# Mutating an antibody Fv against a bacterial S4 domain protein

An aspartate stood out in a loop of the target, a bacterial RNA-binding S4 domain-containing protein, where it took hydrogen bonds from the starting antibody's CDR-H3. The surrounding site mixed acidic residues with arginines, glycines and an isoleucine.

Target sequence: MEIKIKGDYITLSQILKLSGAASTGGEAKFMILDGRVRVNGRIVNQRNMKIFSGDIVEVDDGVRIKAL

Starting Fv: VH: QVQLVQSGAEVKKPGASVKVSCKAFGYIFTFYAMHWVRQAPGQGLEWVGWINPGTGYTNYAQKFQGRVTMTRDTSISTAYMELSRLRSDDTAVYYCARNRRLRSSFNIWGQGTMVTVSS VL: DIQMTQSPSSVSASVGDRVTIACRASESINDWLNWYQQRPGKAPQLLIYAANKLESGVPSRFSGSGSGTDFTLTINSLQPEDFATYYCQQSLDSPRTFGGGTKLEIK

Modelled complex:
Amino acid sequence: MEIKIKGDYITLSQILKLSGAASTGGEAKFMILDGRVRVNGRIVNQRNMKIFSGDIVEVDDGVRIKAL
Amino acid sequence: QVQLVQSGAEVKKPGASVKVSCKAFGYIFTFYAMHWVRQAPGQGLEWVGWINPGTGYTNYAQKFQGRVTMTRDTSISTAYMELSRLRSDDTAVYYCARNRRLRSSFNIWGQGTMVTVSS
Amino acid sequence: DIQMTQSPSSVSASVGDRVTIACRASESINDWLNWYQQRPGKAPQLLIYAANKLESGVPSRFSGSGSGTDFTLTINSLQPEDFATYYCQQSLDSPRTFGGGTKLEIK
Repeated sequence: MEIKIKGDYITLSQILKLSGAASTGGEAKFMILDGRVRVNGRIVNQRNMKIFSGDIVEVDDGVRIKAL
Repeated sequence: QVQLVQSGAEVKKPGASVKVSCKAFGYIFTFYAMHWVRQAPGQGLEWVGWINPGTGYTNYAQKFQGRVTMTRDTSISTAYMELSRLRSDDTAVYYCARNRRLRSSFNIWGQGTMVTVSS
Repeated sequence: DIQMTQSPSSVSASVGDRVTIACRASESINDWLNWYQQRPGKAPQLLIYAANKLESGVPSRFSGSGSGTDFTLTINSLQPEDFATYYCQQSLDSPRTFGGGTKLEIK
């Protein structure tokens, strides 16, 4: 799926919520801290990581979100 | 039973292409990433790339960019890896492997497909 | 790319022995380290994921330890069926990368 971002970036928690991969900010937090989220192929644990246009966020090695 | 069944051995000449299939049984094919790993005779394991069977998105190791194409047919739960412009050092057993949904690891492997490239 | 270095490249041991195999990552991979067993002529099989978690069906004589850059696979009370090659593999980042393997020969 593809998500257009407003401004220079969106945080990792915000794009997970905006995409519907997480229903709440709390769910996004658990997903990230549990090691379920990759950014550009790398597992990440920072909820406030900046996601820029062209970045790819993956959940559970399955759900794929491209930031536009 | 969860299993991956691969196509049979191939013998090819340099410059040709090969397409290996990997049919999934016993699980929801689109829920798990499919990886491809190769092993040259007497050598270790080398990651080739992966496909998301649900979206068709692919990621390839840089070494194979421009020569490898991974596809799938979800109607028959089958992943494919095609390698073009074959060279003798592409001789290897090619494995498909299902990635675990959580804590990324290759928990199910196909039996392997021997690809021999010789003049 | 994250390079994985295994040692030793081979080891000979007797049934009942305790064997350890080392794996080192070129940068911290936290606990994103997997171990595979490959018997001759067979596909690899997952033994351990997340550095120290045993895959279902794997005998308890296998254990993993380590975090960061240094990891160990231990086989307690070696059995004849443990004759195989063992590979570590990092799953933190792309490309996924494997150690060079450790061949275990039973005396």

All structures and outcomes here were predicted by modelling, and none was tested experimentally. Numbering runs sequentially along each chain, without an antibody scheme, making that aspartate target Asp61.

## Round 1: heavy-chain p.Asn52Tyr; light-chain p.Ser91Asn, p.Pro95Ala

Heavy-chain Asn52 in CDR-H2 had hydrogen-bonded to the backbone of target Gly62. In CDR-L3, light-chain Ser91 had bonded through its backbone to target Arg38, while light-chain Pro95 had no lasting contact. Predicted binding was much stronger, and this design became the incumbent.

The tyrosine lay against target Gly62 and Val63, and the light-chain backbone bond persisted. Glycine leaves room for a ring to approach, which may have helped, although no mutation was isolated.

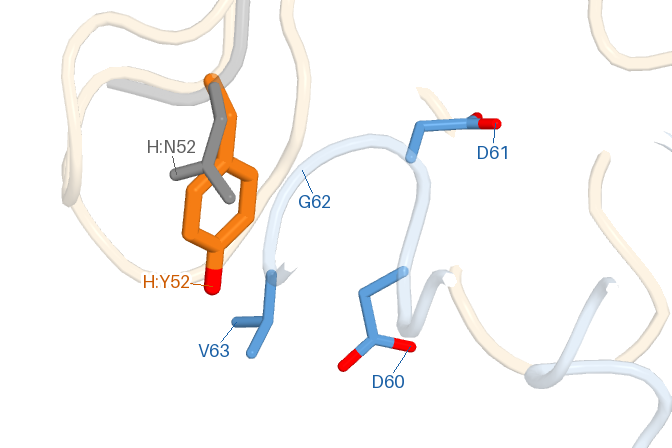
Heavy-chain p.Asn52Tyr beside target Asp60 to Val63, with the old binder laid onto the new pose (old side chain gray, new orange, target blue). Each close-up shows one of several predicted models, with close polar atoms joined by dashes; only those that persist from model to model count as bonds in the text.

## Round 2: heavy-chain p.Ala33Ser, p.Arg103Tyr

Heavy-chain Ala33 in CDR-H1 had rested on target Asp61, and heavy-chain Arg103 in CDR-H3 had shared a backbone hydrogen bond with target Asp34. The pair was expected to enhance affinity and was carried forward.

Serine added a hydrogen bond to target Asp61, while tyrosine kept the backbone bond and also packed against target Asp34. Either the hydroxyl beside a carboxylate or the extra packing could have contributed.

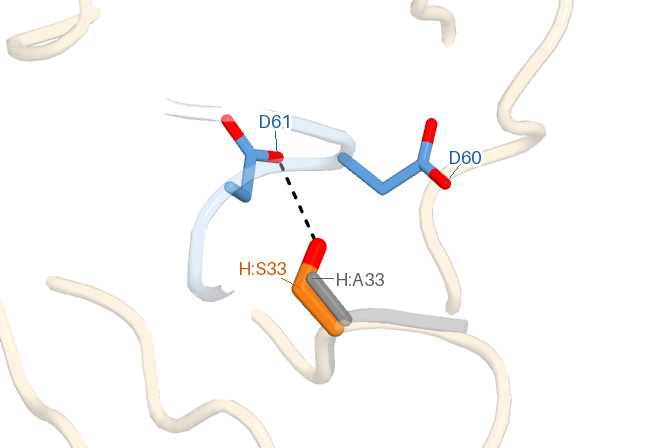
Heavy-chain p.Ala33Ser with target Asp60 and Asp61.

## Round 3: heavy-chain p.Arg101Gly, p.Ser104Met; light-chain p.Ser94Val

Heavy-chain Arg101 had touched target Asp60, near the like charge of Arg36, and heavy-chain Ser104 had grazed target Gly35, Arg38 and Asp61. Light-chain Ser94 had paired backbones with target Gly41. Predicted binding was essentially unchanged, so the incumbent stayed.

Methionine spread across the site's centre and valine reached target Arg38, but glycine made only glancing contact. Heavy-chain Ser33 traded its bond to the target Asp61 side chain for bonds to target backbone. Gains and losses may have cancelled.

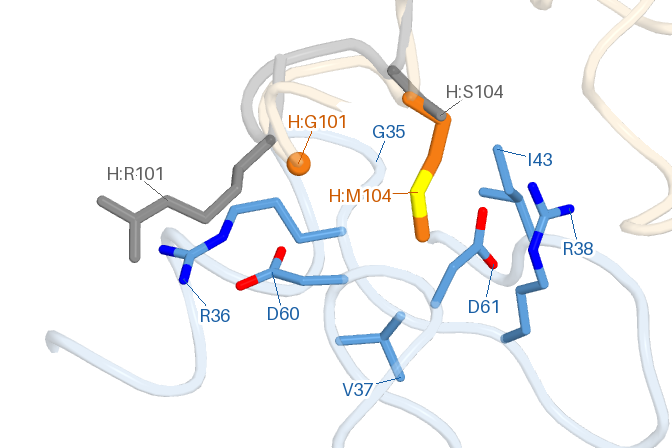
Heavy-chain p.Ser104Met and p.Arg101Gly near target Arg36, Arg38, Ile43, Asp60 and Asp61.

## Round 4: light-chain p.Trp32Tyr, p.Leu92Tyr

Light-chain Trp32 in CDR-L1 had covered target Gly35 and Ile43. Light-chain Leu92 had lain against target Arg42 and Ile43, its backbone bonding to Arg38 and Ile43. Predicted binding was weaker, and the pair was dropped.

Both tyrosines kept the packing partners, and light-chain Tyr32 bonded to target Asn45. The loss of backbone bonds to target Arg38 and Asp34 perhaps outweighed that gain.

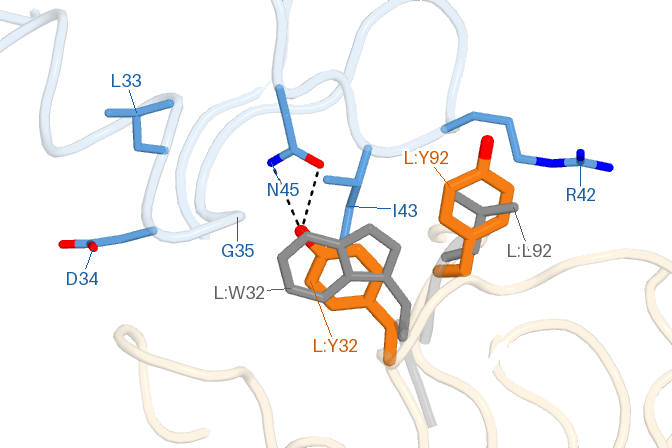
Light-chain p.Leu92Tyr and p.Trp32Tyr with target Gly35, Arg42, Ile43 and Asn45.

## Round 5: heavy-chain p.Ser104Trp; light-chain p.Leu92Val, p.Asp93Leu

Heavy-chain Ser104 had only brushed the target, light-chain Leu92 had contacted target Arg38, Arg42 and Ile43, and light-chain Asp93 had formed a salt bridge with target Arg42. The mutations were expected to reduce affinity sharply and were discarded.

No reliable pose emerged. Crowding by tryptophan and removal of a complementary charge were possible causes.

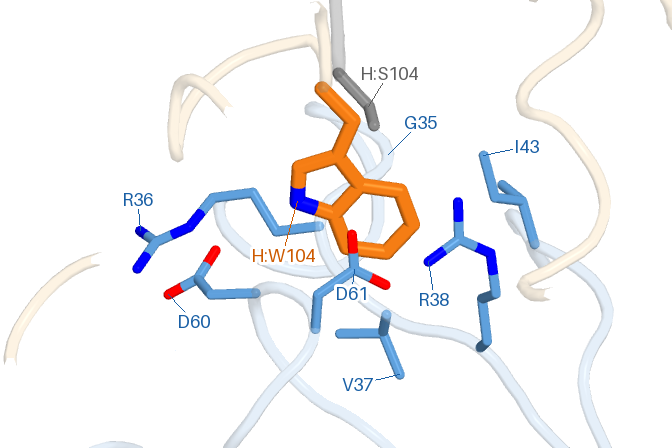
Heavy-chain p.Ser104Trp among target Gly35 to Arg38, Ile43, Asp60 and Asp61.

## Round 6: light-chain p.Asn91Tyr, p.Leu92Asp

Light-chain Asn91 and Leu92 had both offered backbone bonds to target Arg38, with the leucine also covering target Arg42 and Ile43. The incumbent stood, as predicted binding was much weaker.

The variant could not be placed with confidence. A bulky ring may have distorted CDR-L3, or a carboxylate may have suited nonpolar target Ile43 poorly.

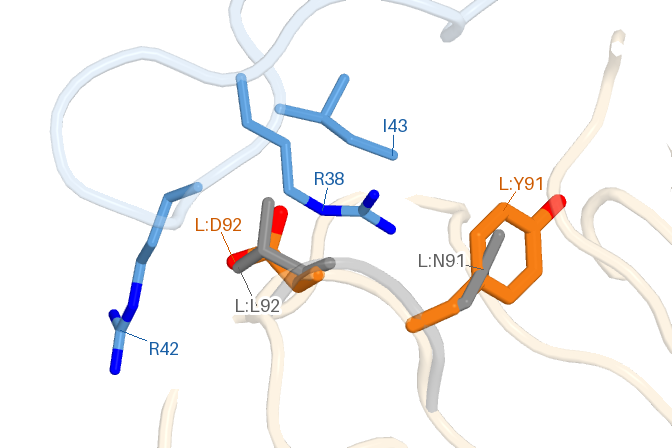
Light-chain p.Leu92Asp and p.Asn91Tyr, laid onto the earlier design's pose, with target Arg38, Arg42 and Ile43.

## Round 7: heavy-chain p.Ser33Thr; light-chain p.Asp93Glu

Heavy-chain Ser33 had hydrogen-bonded to target Asp61, and light-chain Asp93 had paired with target Arg42. Expected affinity fell steeply, and neither mutation was kept.

Glutamate retained the salt bridge, but threonine's hydrogen bond went to the backbone of target Asp60, and packing at target Glu58 and Gly41 disappeared. One or both positions apparently tolerated this small enlargement poorly.

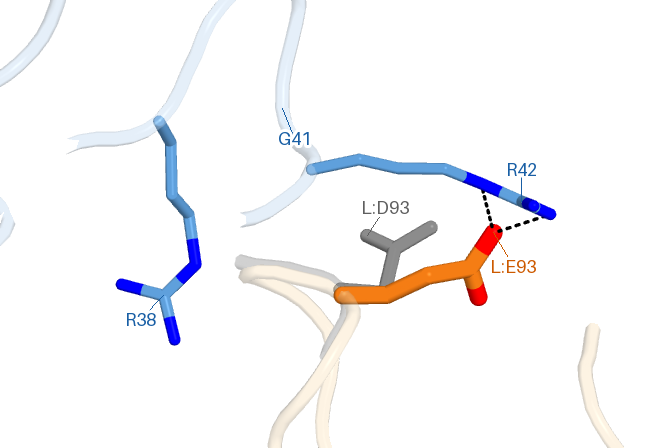
Light-chain p.Asp93Glu beside target Arg38, Gly41 and Arg42.

## Round 8: heavy-chain p.Arg101Ser; light-chain p.Asp93Ile

Heavy-chain Arg101 had sat by target Arg36 and Asp60, while light-chain Asp93 had countered the charge of target Arg42. Much weaker predicted binding ruled the pair out.

Both replacements still touched those partners, but the salt bridge was gone, along with packing elsewhere. Any relief of arginine repulsion seemed insufficient to compensate.

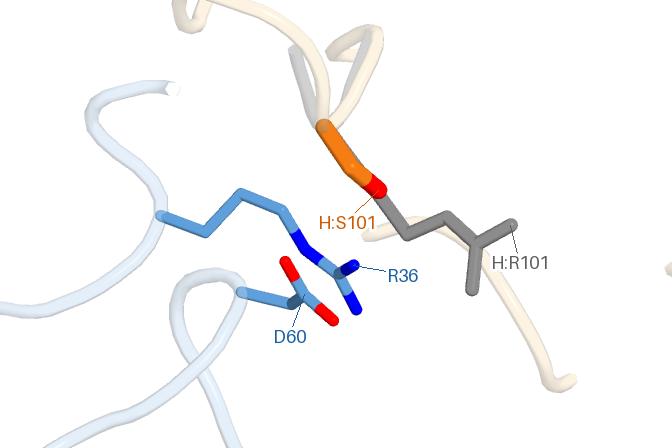
Heavy-chain p.Arg101Ser with target Arg36 and Asp60.

## Round 9: heavy-chain p.Ser33His, p.Tyr103Arg; light-chain p.Asp93Trp

Heavy-chain Ser33 and Tyr103 had engaged target Asp61 and Asp34, respectively, and light-chain Asp93 had bridged to target Arg42. This set was expected to reduce affinity greatly and was left behind.

The pose was too uncertain to read. Histidine may have been too large beside target Asp61, consistent with the threonine result.

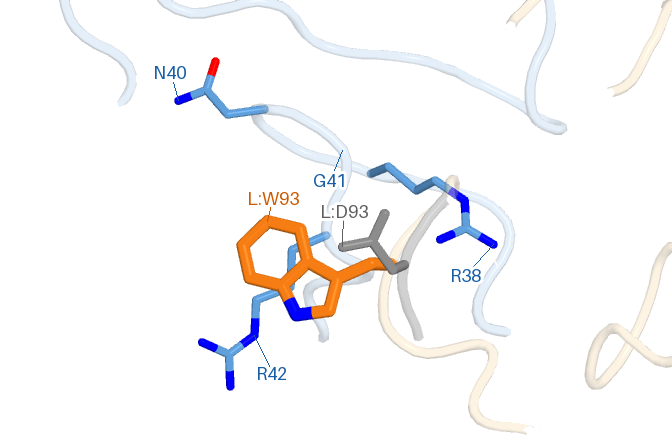
Light-chain p.Asp93Trp near target Arg38, Asn40, Gly41 and Arg42.

## Round 10: heavy-chain p.Ser105Leu; light-chain p.Leu92Tyr

Heavy-chain Ser105 in CDR-H3 had made no persistent target contact, whereas light-chain Leu92 had met target Arg38, Arg42 and Ile43. Predicted binding was stronger, and both mutations entered the incumbent.

As in round 4, tyrosine kept its hold on target Arg42 and Ile43 but lost the Arg38 bond. The new leucine had no steady contact either, yet neighbouring heavy-chain Ser104 gained a bond to the backbone of target Gly35. An indirect effect on CDR-H3 shape was plausible, though unproven.

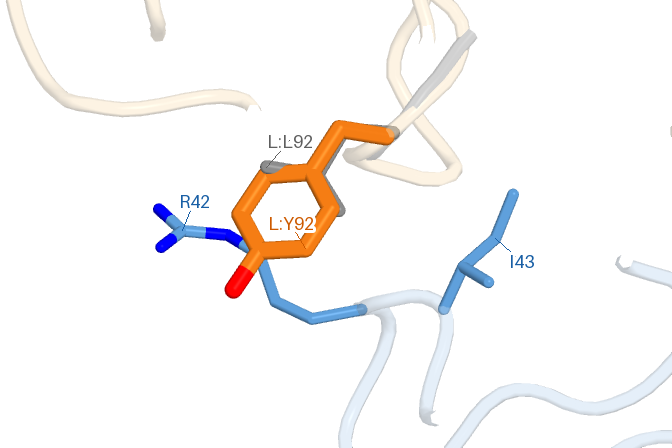
Light-chain p.Leu92Tyr with target Arg42 and Ile43.

## Round 11: heavy-chain p.Tyr52Phe, p.Asn99Ser, p.Arg101Ile

Heavy-chain Tyr52, Asn99 and Arg101 had contacted target Gly62, Asp61 and Asp60, respectively. The variant was set aside with much weaker predicted binding.

Phenylalanine and serine preserved their predecessors' contacts, while isoleucine leaned on target Arg36 instead of Asp60. The bond to target Gly35 vanished, but these modest shifts did not explain so large a drop.

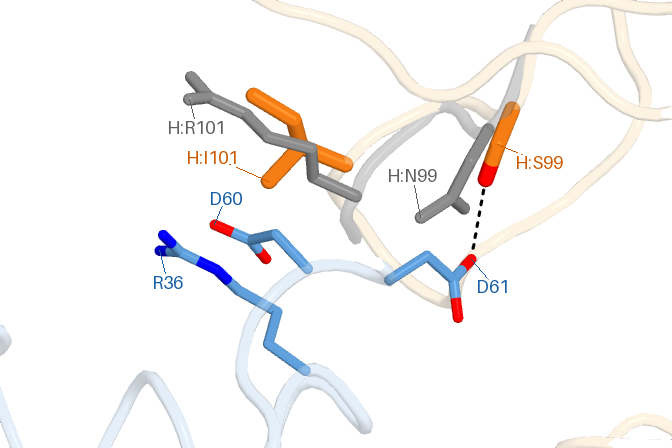
Heavy-chain p.Arg101Ile and p.Asn99Ser beside target Arg36, Asp60 and Asp61.

## Round 12: heavy-chain p.Tyr103Val; light-chain p.Asn91Gln

Backbone bonds had linked heavy-chain Tyr103 to target Asp34 and light-chain Asn91 to target Arg38. A large reduction in affinity was expected, so the incumbent remained.

Glutamine kept its bond, but valine lost steady contact, and heavy-chain His35 gave up a bond to target Asp61 as heavy-chain Ser104 gained one. CDR-H3 had probably shifted.

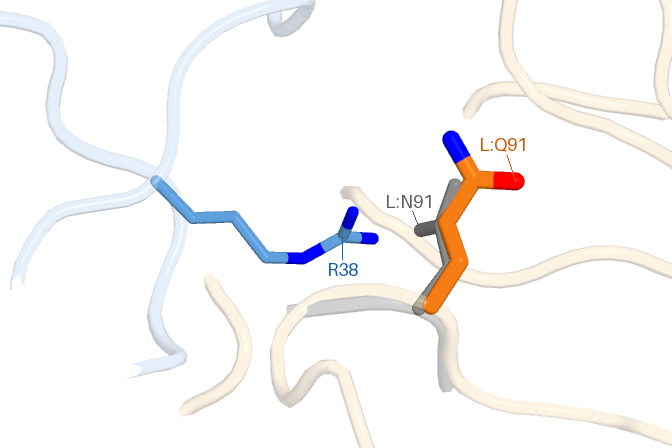
Light-chain p.Asn91Gln with target Arg38.

## Round 13: heavy-chain p.Tyr52Ile, p.Tyr103Phe; light-chain p.Asn91Gln

Heavy-chain Tyr52 had covered target Gly62, while heavy-chain Tyr103 and light-chain Asn91 had bonded to target Asp34 and Arg38. Predicted binding came out far weaker, and nothing was retained.

Those contacts survived, and heavy-chain Arg101 even gained a salt bridge with target Asp60. However, heavy-chain His35 and Trp50 let go of target Asp61, suggesting a disturbed fit around that aspartate.

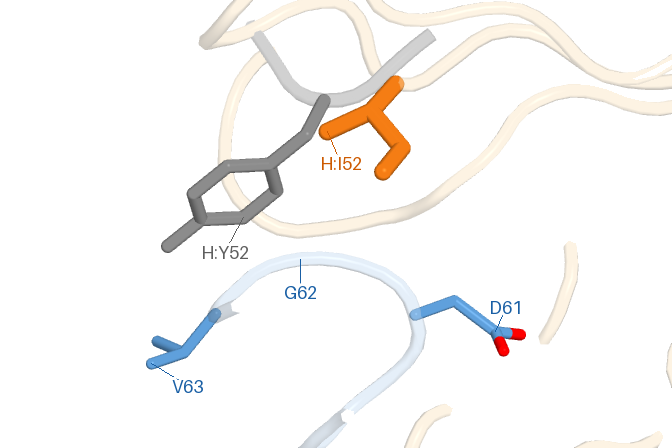
Heavy-chain p.Tyr52Ile near target Asp61, Gly62 and Val63.

## Round 14: heavy-chain p.Tyr103Ala; light-chain p.Tyr92Phe

Heavy-chain Tyr103 had paired backbones with target Asp34, and light-chain Tyr92 had rested on target Arg42 and Ile43. Expected to reduce affinity substantially, the pair was dropped.

Both positions kept those contacts, and bonds to target Arg38 appeared, while the Gly35 bond and Gly41 packing were lost. The contacts left the size of the decline unexplained.

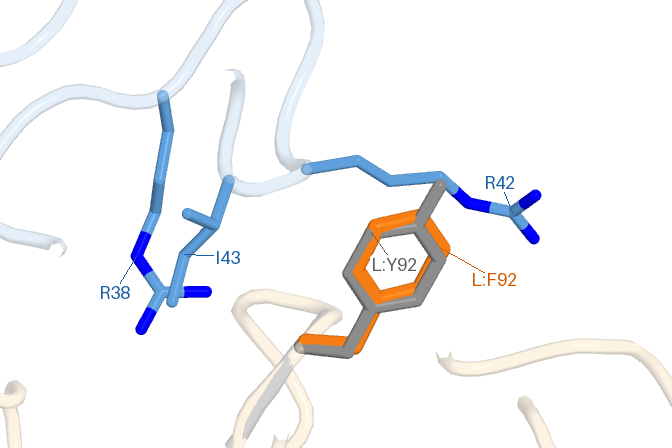
Light-chain p.Tyr92Phe with target Arg38, Arg42 and Ile43.

## Round 15: light-chain p.Ser94Phe, p.Arg96Tyr

Light-chain Ser94 had fitted against target Gly41, and light-chain Arg96 had formed a salt bridge with target Asp61 despite nearby target Arg38. Predicted binding was much weaker, leaving the incumbent in place.

No dependable arrangement was found. Losing the aspartate's charge partner or crowding CDR-L3 with rings could have been responsible.

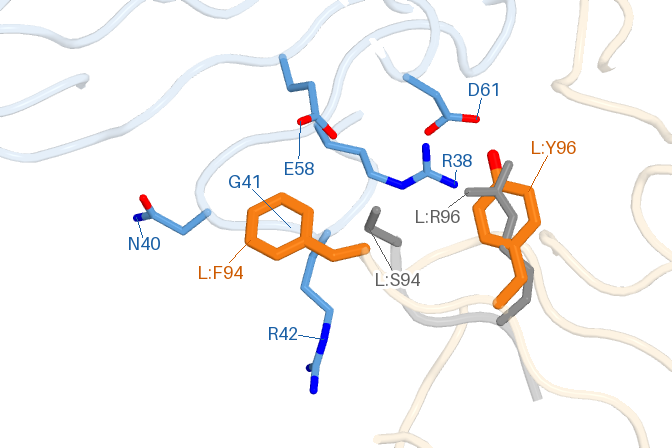
Light-chain p.Ser94Phe and p.Arg96Tyr, laid onto the earlier design's pose, near target Arg38, Gly41, Glu58 and Asp61.

## Round 16: heavy-chain p.His35Lys, p.Trp50Ser; light-chain p.Asp93Trp

Heavy-chain His35 had bonded to target Asp61, heavy-chain Trp50 had spanned target Glu58, Asp61 and Gly62, and light-chain Asp93 had paired with target Arg42. Expected affinity hardly moved, and the incumbent was retained.

Lysine formed a salt bridge with target Asp61, and the new tryptophan covered target Gly41 and Arg42. These gains possibly offset the missing heavy-chain ring and the lost salt bridges to target Arg42.

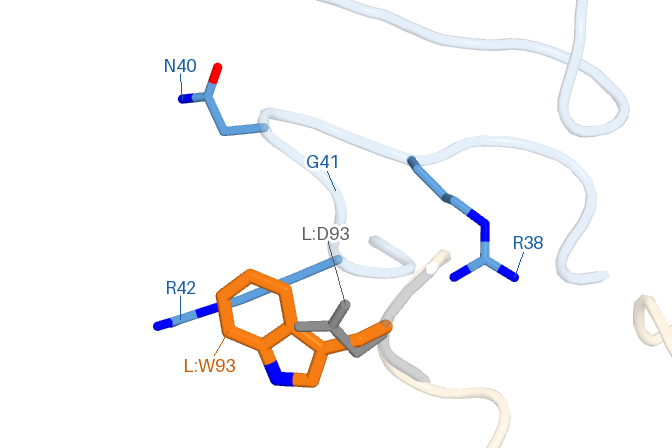
Light-chain p.Asp93Trp beside target Arg38, Asn40, Gly41 and Arg42.

## Round 17: heavy-chain p.Arg101Lys, p.Ser104Glu; light-chain p.Asp93Glu

Heavy-chain Arg101 had touched target Asp60, heavy-chain Ser104 had bonded to target Gly35, and light-chain Asp93 had bridged to target Arg42. Predicted binding was far weaker, and the set was discarded.

Lysine and the light-chain glutamate kept similar contacts. Heavy-chain Glu104 gained a salt bridge with target Arg38 but approached target Asp60 and Asp61, where repulsion likely counted against it.

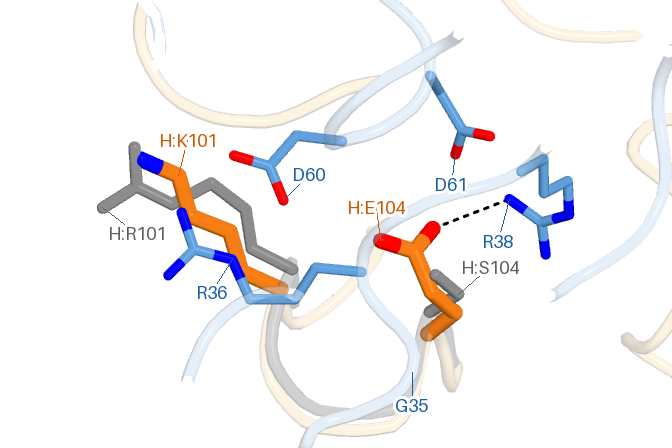
Heavy-chain p.Ser104Glu and p.Arg101Lys with target Gly35, Arg36, Arg38, Asp60 and Asp61.

## The resulting design

The round 10 incumbent was best overall, with much stronger predicted binding than the start and a confidently modelled interface. It carried heavy-chain p.Ala33Ser, p.Asn52Tyr, p.Arg103Tyr and p.Ser105Leu, and light-chain p.Ser91Asn, p.Leu92Tyr and p.Pro95Ala.

Final Fv: VH: QVQLVQSGAEVKKPGASVKVSCKAFGYIFTFYSMHWVRQAPGQGLEWVGWIYPGTGYTNYAQKFQGRVTMTRDTSISTAYMELSRLRSDDTAVYYCARNRRLYSLFNIWGQGTMVTVSS VL: DIQMTQSPSSVSASVGDRVTIACRASESINDWLNWYQQRPGKAPQLLIYAANKLESGVPSRFSGSGSGTDFTLTINSLQPEDFATYYCQQNYDSARTFGGGTKLEIK

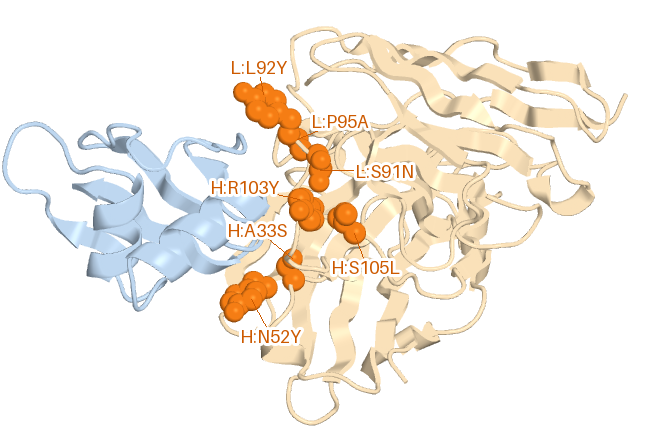
The whole final complex, with the target pale blue, the binder pale orange and side chains differing from the start as orange spheres.

## What the target wanted from a binder

The predictions favored surrounding target Asp61 with hydrogen-bond donors and positive charge, supplied by heavy-chain His35 and Asn99 and light-chain Arg96, with small heavy-chain Ser33 alongside. They favored aromatic cover from heavy-chain Trp50 and Tyr52 over target Gly62, and from light-chain Trp32 and Tyr92 over target Ile43. Backbone bonds tied CDR-L3 to target Arg38, Gly41 and Ile43, and heavy-chain Tyr103 to target Asp34. Acidic light-chain Glu27 and Asp93 suited target Arg42, although tryptophan packing substituted in one combination.

Because mutations always came in groups, the cautions remained inferences. The predictions disfavored sets that enlarged heavy-chain Ser33 or light-chain Asn91, or replaced heavy-chain Tyr52, heavy-chain Tyr103 or light-chain Arg96. At heavy-chain position 104 they accommodated serine or methionine, but argued against tryptophan's bulk or a negative charge beside the target's aspartates.